The target is a CENP-V/GFA domain-containing protein from Gammaproteobacteria: MDSYDGNCGCGKVTFSLSLPKLLHQYSPRKCDCDFCVARDIAYLSDPEGLLDIECSEPLDVQRQGSDQAEFVSCPHCKSVIAATFQAREKRVGAVNAALLQARSALGESMVVSPKVLTPAQKVARWQTLWLTVKMPGGARR

The starting binder is a nanobody, numbered sequentially along its chain: DVQLQASGGGSVQAGGSLRLSCVASQNIDDSTLMGWYRQVPGSQRERVALILDDRTSYAGSVEGRFTISRDNAKNSIYLQMNNLKPEDSAVYYCRAYRGKYYWGQGTQVTVSS

The predicted pose of the binder on its target:
Amino acid sequence: MDSYDGNCGCGKVTFSLSLPKLLHQYSPRKCDCDFCVARDIAYLSDPEGLLDIECSEPLDVQRQGSDQAEFVSCPHCKSVIAATFQAREKRVGAVNAALLQARSALGESMVVSPKVLTPAQKVARWQTLWLTVKMPGGARR
Amino acid sequence: DVQLQASGGGSVQAGGSLRLSCVASQNIDDSTLMGWYRQVPGSQRERVALILDDRTSYAGSVEGRFTISRDNAKNSIYLQMNNLKPEDSAVYYCRAYRGKYYWGQGTQVTVSS
Repeated sequence: MDSYDGNCGCGKVTFSLSLPKLLHQYSPRKCDCDFCVARDIAYLSDPEGLLDIECSEPLDVQRQGSDQAEFVSCPHCKSVIAATFQAREKRVGAVNAALLQARSALGESMVVSPKVLTPAQKVARWQTLWLTVKMPGGARR
Repeated sequence: DVQLQASGGGSVQAGGSLRLSCVASQNIDDSTLMGWYRQVPGSQRERVALILDDRTSYAGSVEGRFTISRDNAKNSIYLQMNNLKPEDSAVYYCRAYRGKYYWGQGTQVTVSS
């Protein structure tokens, strides 16, 4: 896999994204929920990929409404790094594609509407689409 | 806590090869994310290679020249560095993830032209 670097707006959070395909083969997914639209977030993932997040301070982790996903953000500049979900044996997630240094090499974004799915359908979708996430304190909650 | 000991650094002429080793103090397995990083004085530490399960990942600057591998029986990872360039000169660190990140002591690699 090739790996690509990224960071939050202020630089305190850094990450590496490992993908089995070239960046131009990916189309980031724009979620049409109010939270993601307000932040202009397009998500990138691959089930065989890896997101490795580093920060010297505890990351900000929040749920939105009754949503099952946890949004991981910089504790300083509040940039959303990734949407994540703690599955039984691993954390899965999708990265905010705008934070990639090589983001200009990505394919065109597409709009998706996961909000029309049931909670069980969302979890099934995440486990088929999302990548492995490693982050400080992430394995122990 | 995981203690990591990196070794195998040294001086080599451009085009040469080196193999780095990193031994962990506790058992590691395929689910343990491990990797190699490097740092030149005055610069940020940069990722070189990662390994998780049978998945390997490389920075673009080293792809095709460097190979990361794992031997769980020896609690070790390795970095085979071929076709070394002066730009590869740095202190190399290994890292392991076990609920949090653990760093080894660095090993110096110097590539002369």

The site spans strands and nearby loops of the target. It offers the acidic D52 and E54, hydrogen-bonding partners in S3, S16 and S18, and packing surfaces on M1, L50, T132 and K134. All structures and binding effects here are inferred by computation, not observed.

Round 1 tries T56→D and S57→R in the binder's CDR2. T56 pairs its backbone with that of target M1, and S57 hydrogen-bonds to target S18. With these edits installed, the nanobody is predicted to be a far poorer binder than the start. No reliable pose emerges, so the cause is unclear.

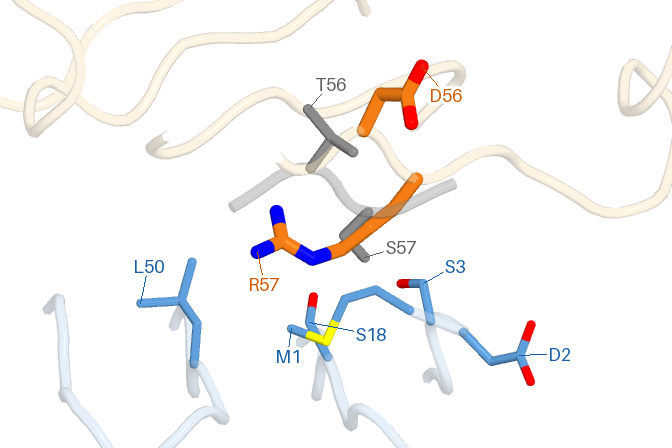
T56→D and S57→R near target M1, D2, S3 and S18, with old side chains gray, new ones orange and target residues blue. The close-ups each come from a single predicted structure, whose polar contacts are dashed; only those that persist from model to model count as bonds in the text.

Round 2 pairs L50→K with S57→A. Binder L50 only grazes target S16, S18, L50 and D52, while S57 bonds to target S18. The variant's affinity is estimated to be far below the start's. Its placement is uncertain, and neither edit can be blamed alone.

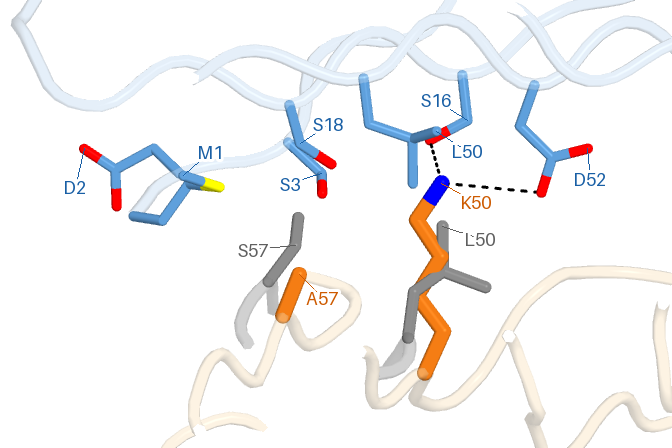
L50→K and S57→A near target S16, S18, L50 and D52.

Round 3 makes L52→I and R95→Y. Binder L52 rests against target T132 and K134, and R95, in CDR3, forms salt bridges with target D52 and E54. The predicted hold on the target is far looser. The new contacts cannot be read, but tyrosine lacks the charge that suits those acids.

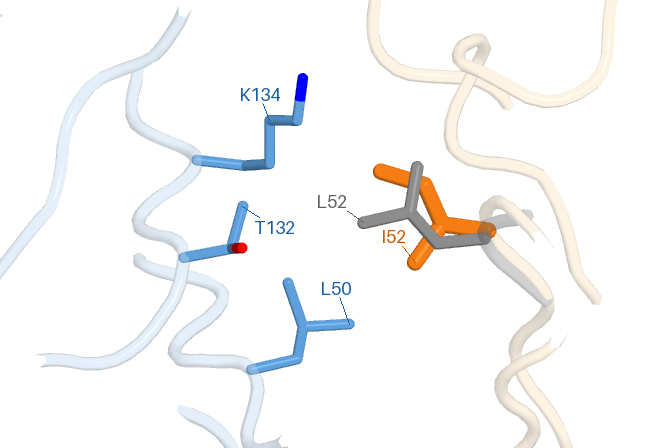
L52→I, overlaid on the earlier pose, beside target L50, T132 and K134.

Round 4 tests T56→F and S57→H, where the binder hydrogen-bonds to target M1 and S18. With both in place, it is expected to bind far worse than the start. There is no dependable pose, though bulky rings could plausibly crowd this close approach.

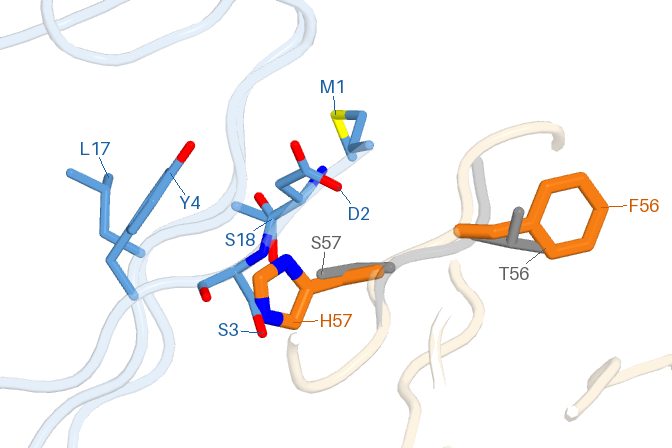
T56→F and S57→H, overlaid on the earlier pose, near target M1, S3 and S18.

Round 5 combines T56→W, at the backbone contact with target M1, and R95→Y, at the salt bridges to target D52 and E54. Estimated affinity is far lower than the start's, and the pose is unresolved. Losing arginine's charge is again a suspect, although R95→Y is not tested alone.

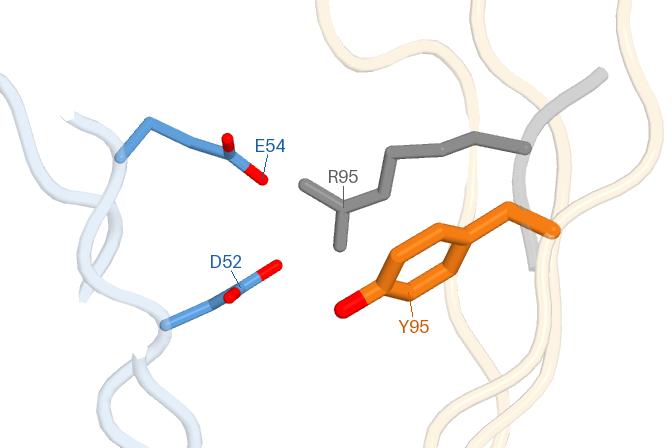
R95→Y beside target D52 and E54.

Round 6 edits CDR1 with S31→D and L33→Q. S31 brushes target K134, and L33 lies against target L50, D52 and K134. The computed effect is a far weaker hold, with no trustworthy pose. Glutamine may be too polar to replace leucine's packing, or the added acid may be unwelcome.

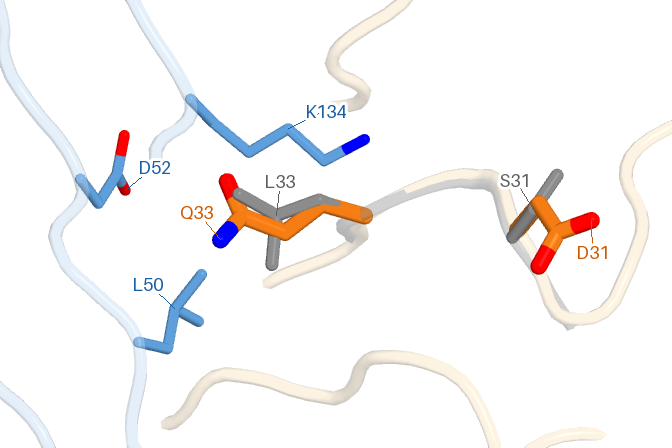
S31→D and L33→Q, overlaid on the earlier pose, near target L50, D52 and K134.

Round 7 brings Y58→F in CDR2 and G99→V in CDR3. Both old residues hydrogen-bond through their backbones, Y58 to target M1 and S3, and G99 to target G137. The edited nanobody is predicted to be far inferior to the start. It cannot be placed with confidence, so contacts offer no explanation.

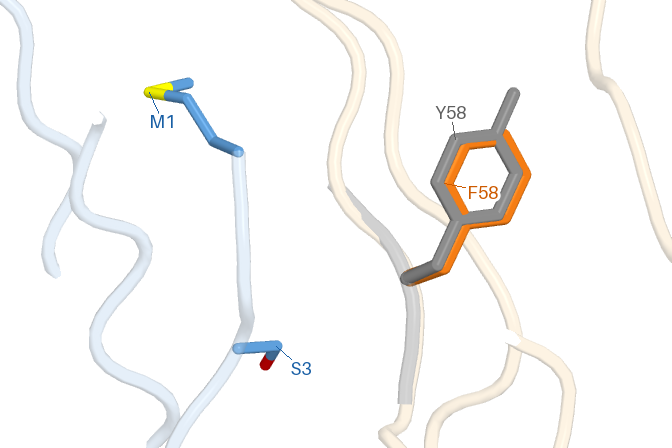
Y58→F beside target M1 and S3.

Round 8, still working from the start, makes L50→K, Y58→R and Y97→L. Binder L50 makes only glancing contact, and Y58 has its backbone bonds to target M1 and S3. Y97, in CDR3, leans on target K134 and A139 and bonds to the backbone of target M135 and A139. Affinity is estimated to be higher, and this becomes the best design so far.

K50 now hydrogen-bonds to target S16 and forms a salt bridge with target D52, which loses its bond to binder Y37. R58 keeps the backbone link to target M1, and L97 keeps the packing on target K134. A lysine reaching a hydroxyl and an acid is a plausible source of the gain, but the edits share the credit, and all three carry forward.

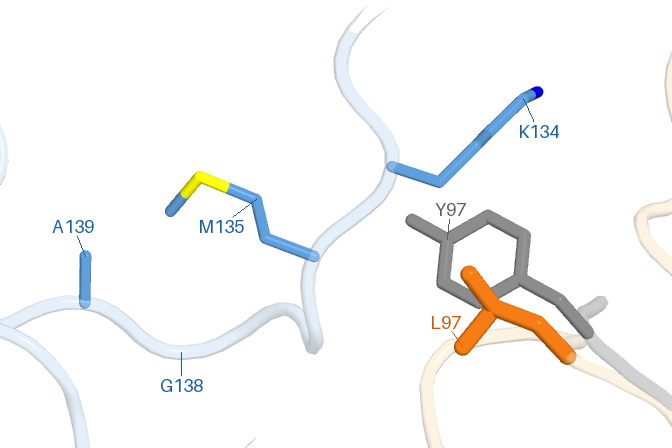
Y97→L near target K134, M135 and A139.

Round 9 applies R58→T and G99→V, at residues whose backbones pair with target M1 and G137 respectively. The modelled hold is looser than that of the best design so far. V99 keeps its bond, but T58 merely skims target S3. Binder T56 also loses its bond to target M1, and K50 its salt bridge, which suggests that CDR2 sits less favorably.

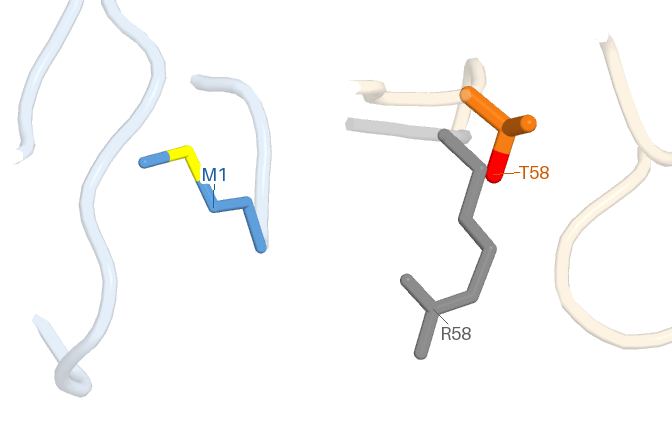
R58→T beside target M1.

Round 10 tries K50→P and L52→G. K50 engages target S16 and D52, and L52 covers target L50, T132 and K134. With these edits, the nanobody is expected to be a far weaker binder, and it finds no convincing pose. Removing both side chains probably costs their contacts, and proline and glycine may also disturb the backbone.

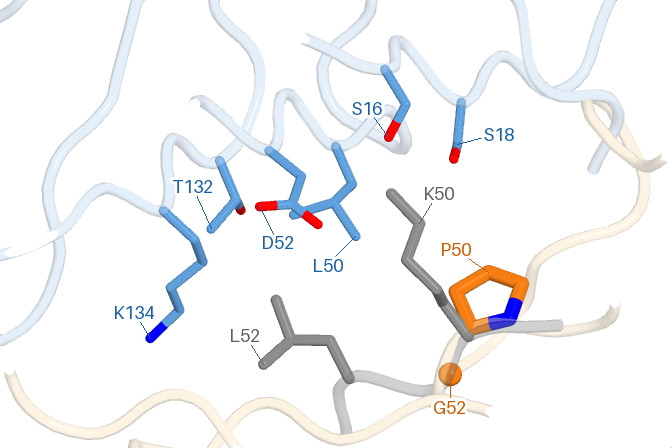
K50→P and L52→G, overlaid on the earlier pose, near target S16, L50, D52 and T132.

Round 11 makes R95→K and G99→K. R95 bridges target D52 and E54, and G99 bonds to the backbone of target G137. Affinity is estimated to be lower than that of the best design so far. K99 preserves the backbone bond, but K95 reaches only target E54. Charge alone may not suffice, since arginine's broad tip spans neighboring acids more readily than lysine's amine.

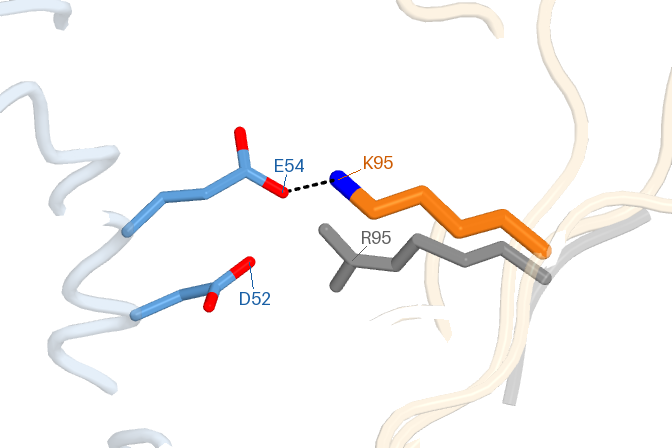
R95→K beside target D52 and E54.

Round 12 introduces S57→A and G99→N. Here S57 touches target M1 and hydrogen-bonds to target S3 and S18, while G99 pairs with target G137. The predicted hold is tighter, and both edits join the best design so far.

A57 retains the packing on target M1, and N99 the backbone bond. Binder R47, in the framework, gains contacts with target T14, F15 and E54, while K50 loses its salt bridge. The edited residues' own contacts do not explain the gain, but the serine hydroxyl appears dispensable. K50 and A57, the pair that fares badly in round 2, now sit together, so an edit's value seems to depend on its surroundings.

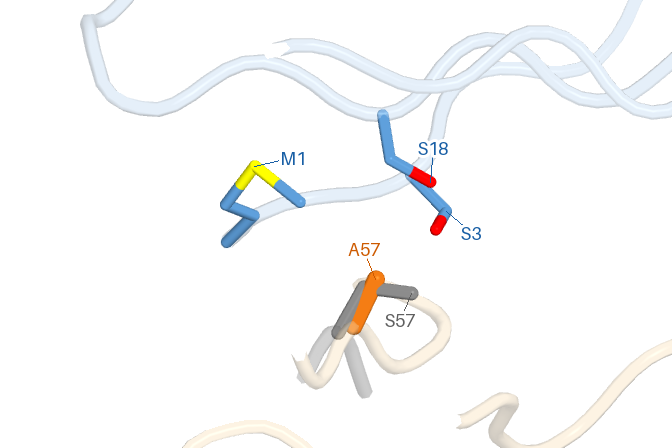
S57→A near target M1, S3 and S18.

Round 13 tests R58→Y and, in CDR3, Y101→A. R58 now has backbone bonds to target M1 and S3 and a salt bridge to target D2. Y101 bonds to the backbone of target I53 and presses against target E54 and P136. So edited, the binder is predicted to be far worse than the best design so far. Y58 keeps only the backbone bonds, and A101 makes no lasting contact. The missing ring at 101 is a likely cause, though the lost charge at 58 may contribute.

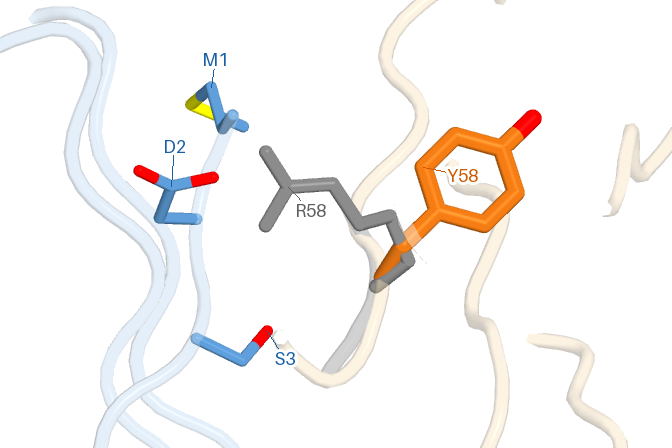
R58→Y near target M1, D2 and S3.

Round 14 combines L52→W with R58→H. L52 sits on target L50, T132 and K134, and R58 engages target M1, D2 and S3. The variant's estimated affinity is higher, making it the best design so far.

W52 spreads across target M1, L50 and T132, while H58 scarcely meets target M1. Binder K50 regains its salt bridge to target D52, L33 packs against target L50 again, and R55 settles on target E48. Tryptophan's broad ring may fill this largely nonpolar patch well enough to outweigh the contacts lost at 58, though neither edit is isolated.

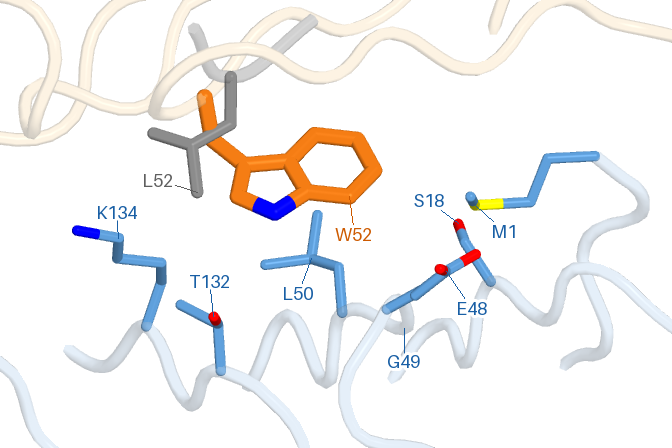
L52→W near target M1, L50, T132 and K134.

Round 15 makes R55→N and A57→W in CDR2, where R55 rests on target E48 and A57 on target M1. The computed hold is far looser, and the edits are dropped. N55 has no stable partner. W57 bonds to the backbone of target M1 and lies against target M1, S3 and S18, but W52 loses its own contact with that methionine. The tryptophans may compete for one surface, or the loss of R55 may be what matters.

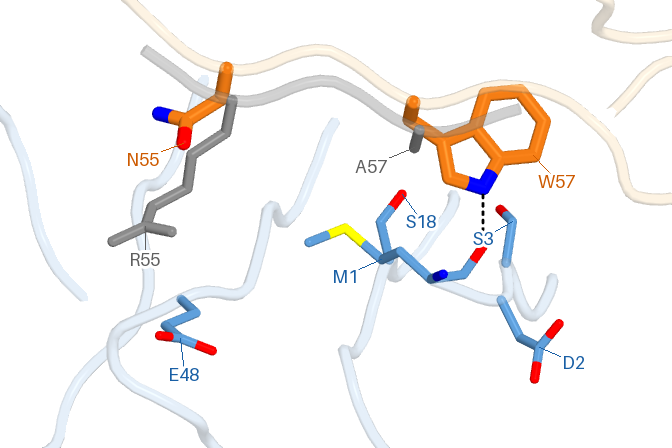
R55→N and A57→W near target M1, S3, S18 and E48.

The best design overall comes from round 14 and is predicted to bind far better than the start. It carries L50→K, L52→W, S57→A, Y58→H, Y97→L and G99→N: DVQLQASGGGSVQAGGSLRLSCVASQNIDDSTLMGWYRQVPGSQRERVAKIWDDRTAHAGSVEGRFTISRDNAKNSIYLQMNNLKPEDSAVYYCRALRNKYYWGQGTQVTVSS

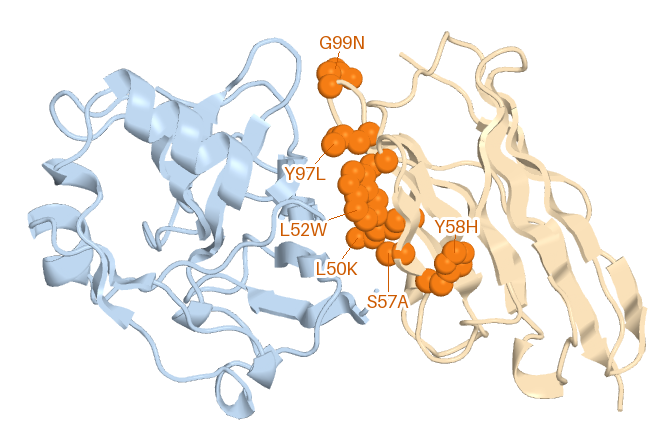
The final complex, with the target pale blue, the binder pale orange and side chains that differ from the start as orange spheres.

Against this target, the predictions favor positive charge facing its D52 and E54, supplied by arginine at binder position 95 and lysine at 50. They favor hydrophobic packing around target M1, L50, T132 and K134, from binder L33, W52 and L97, with a small alanine at 57. They also favor keeping binder Y101 against target I53, E54 and P136, and R55 against target E48. Binder position 99 bonds through its backbone and accommodates asparagine, while 58 needs little direct contact.

Because the edits come in groups, the warnings are inferences. The predictions disfavor variants that replace binder R95 or T56, put a bulky residue at 57, make 33 polar, or strip the side chains from 50, 52 or 101.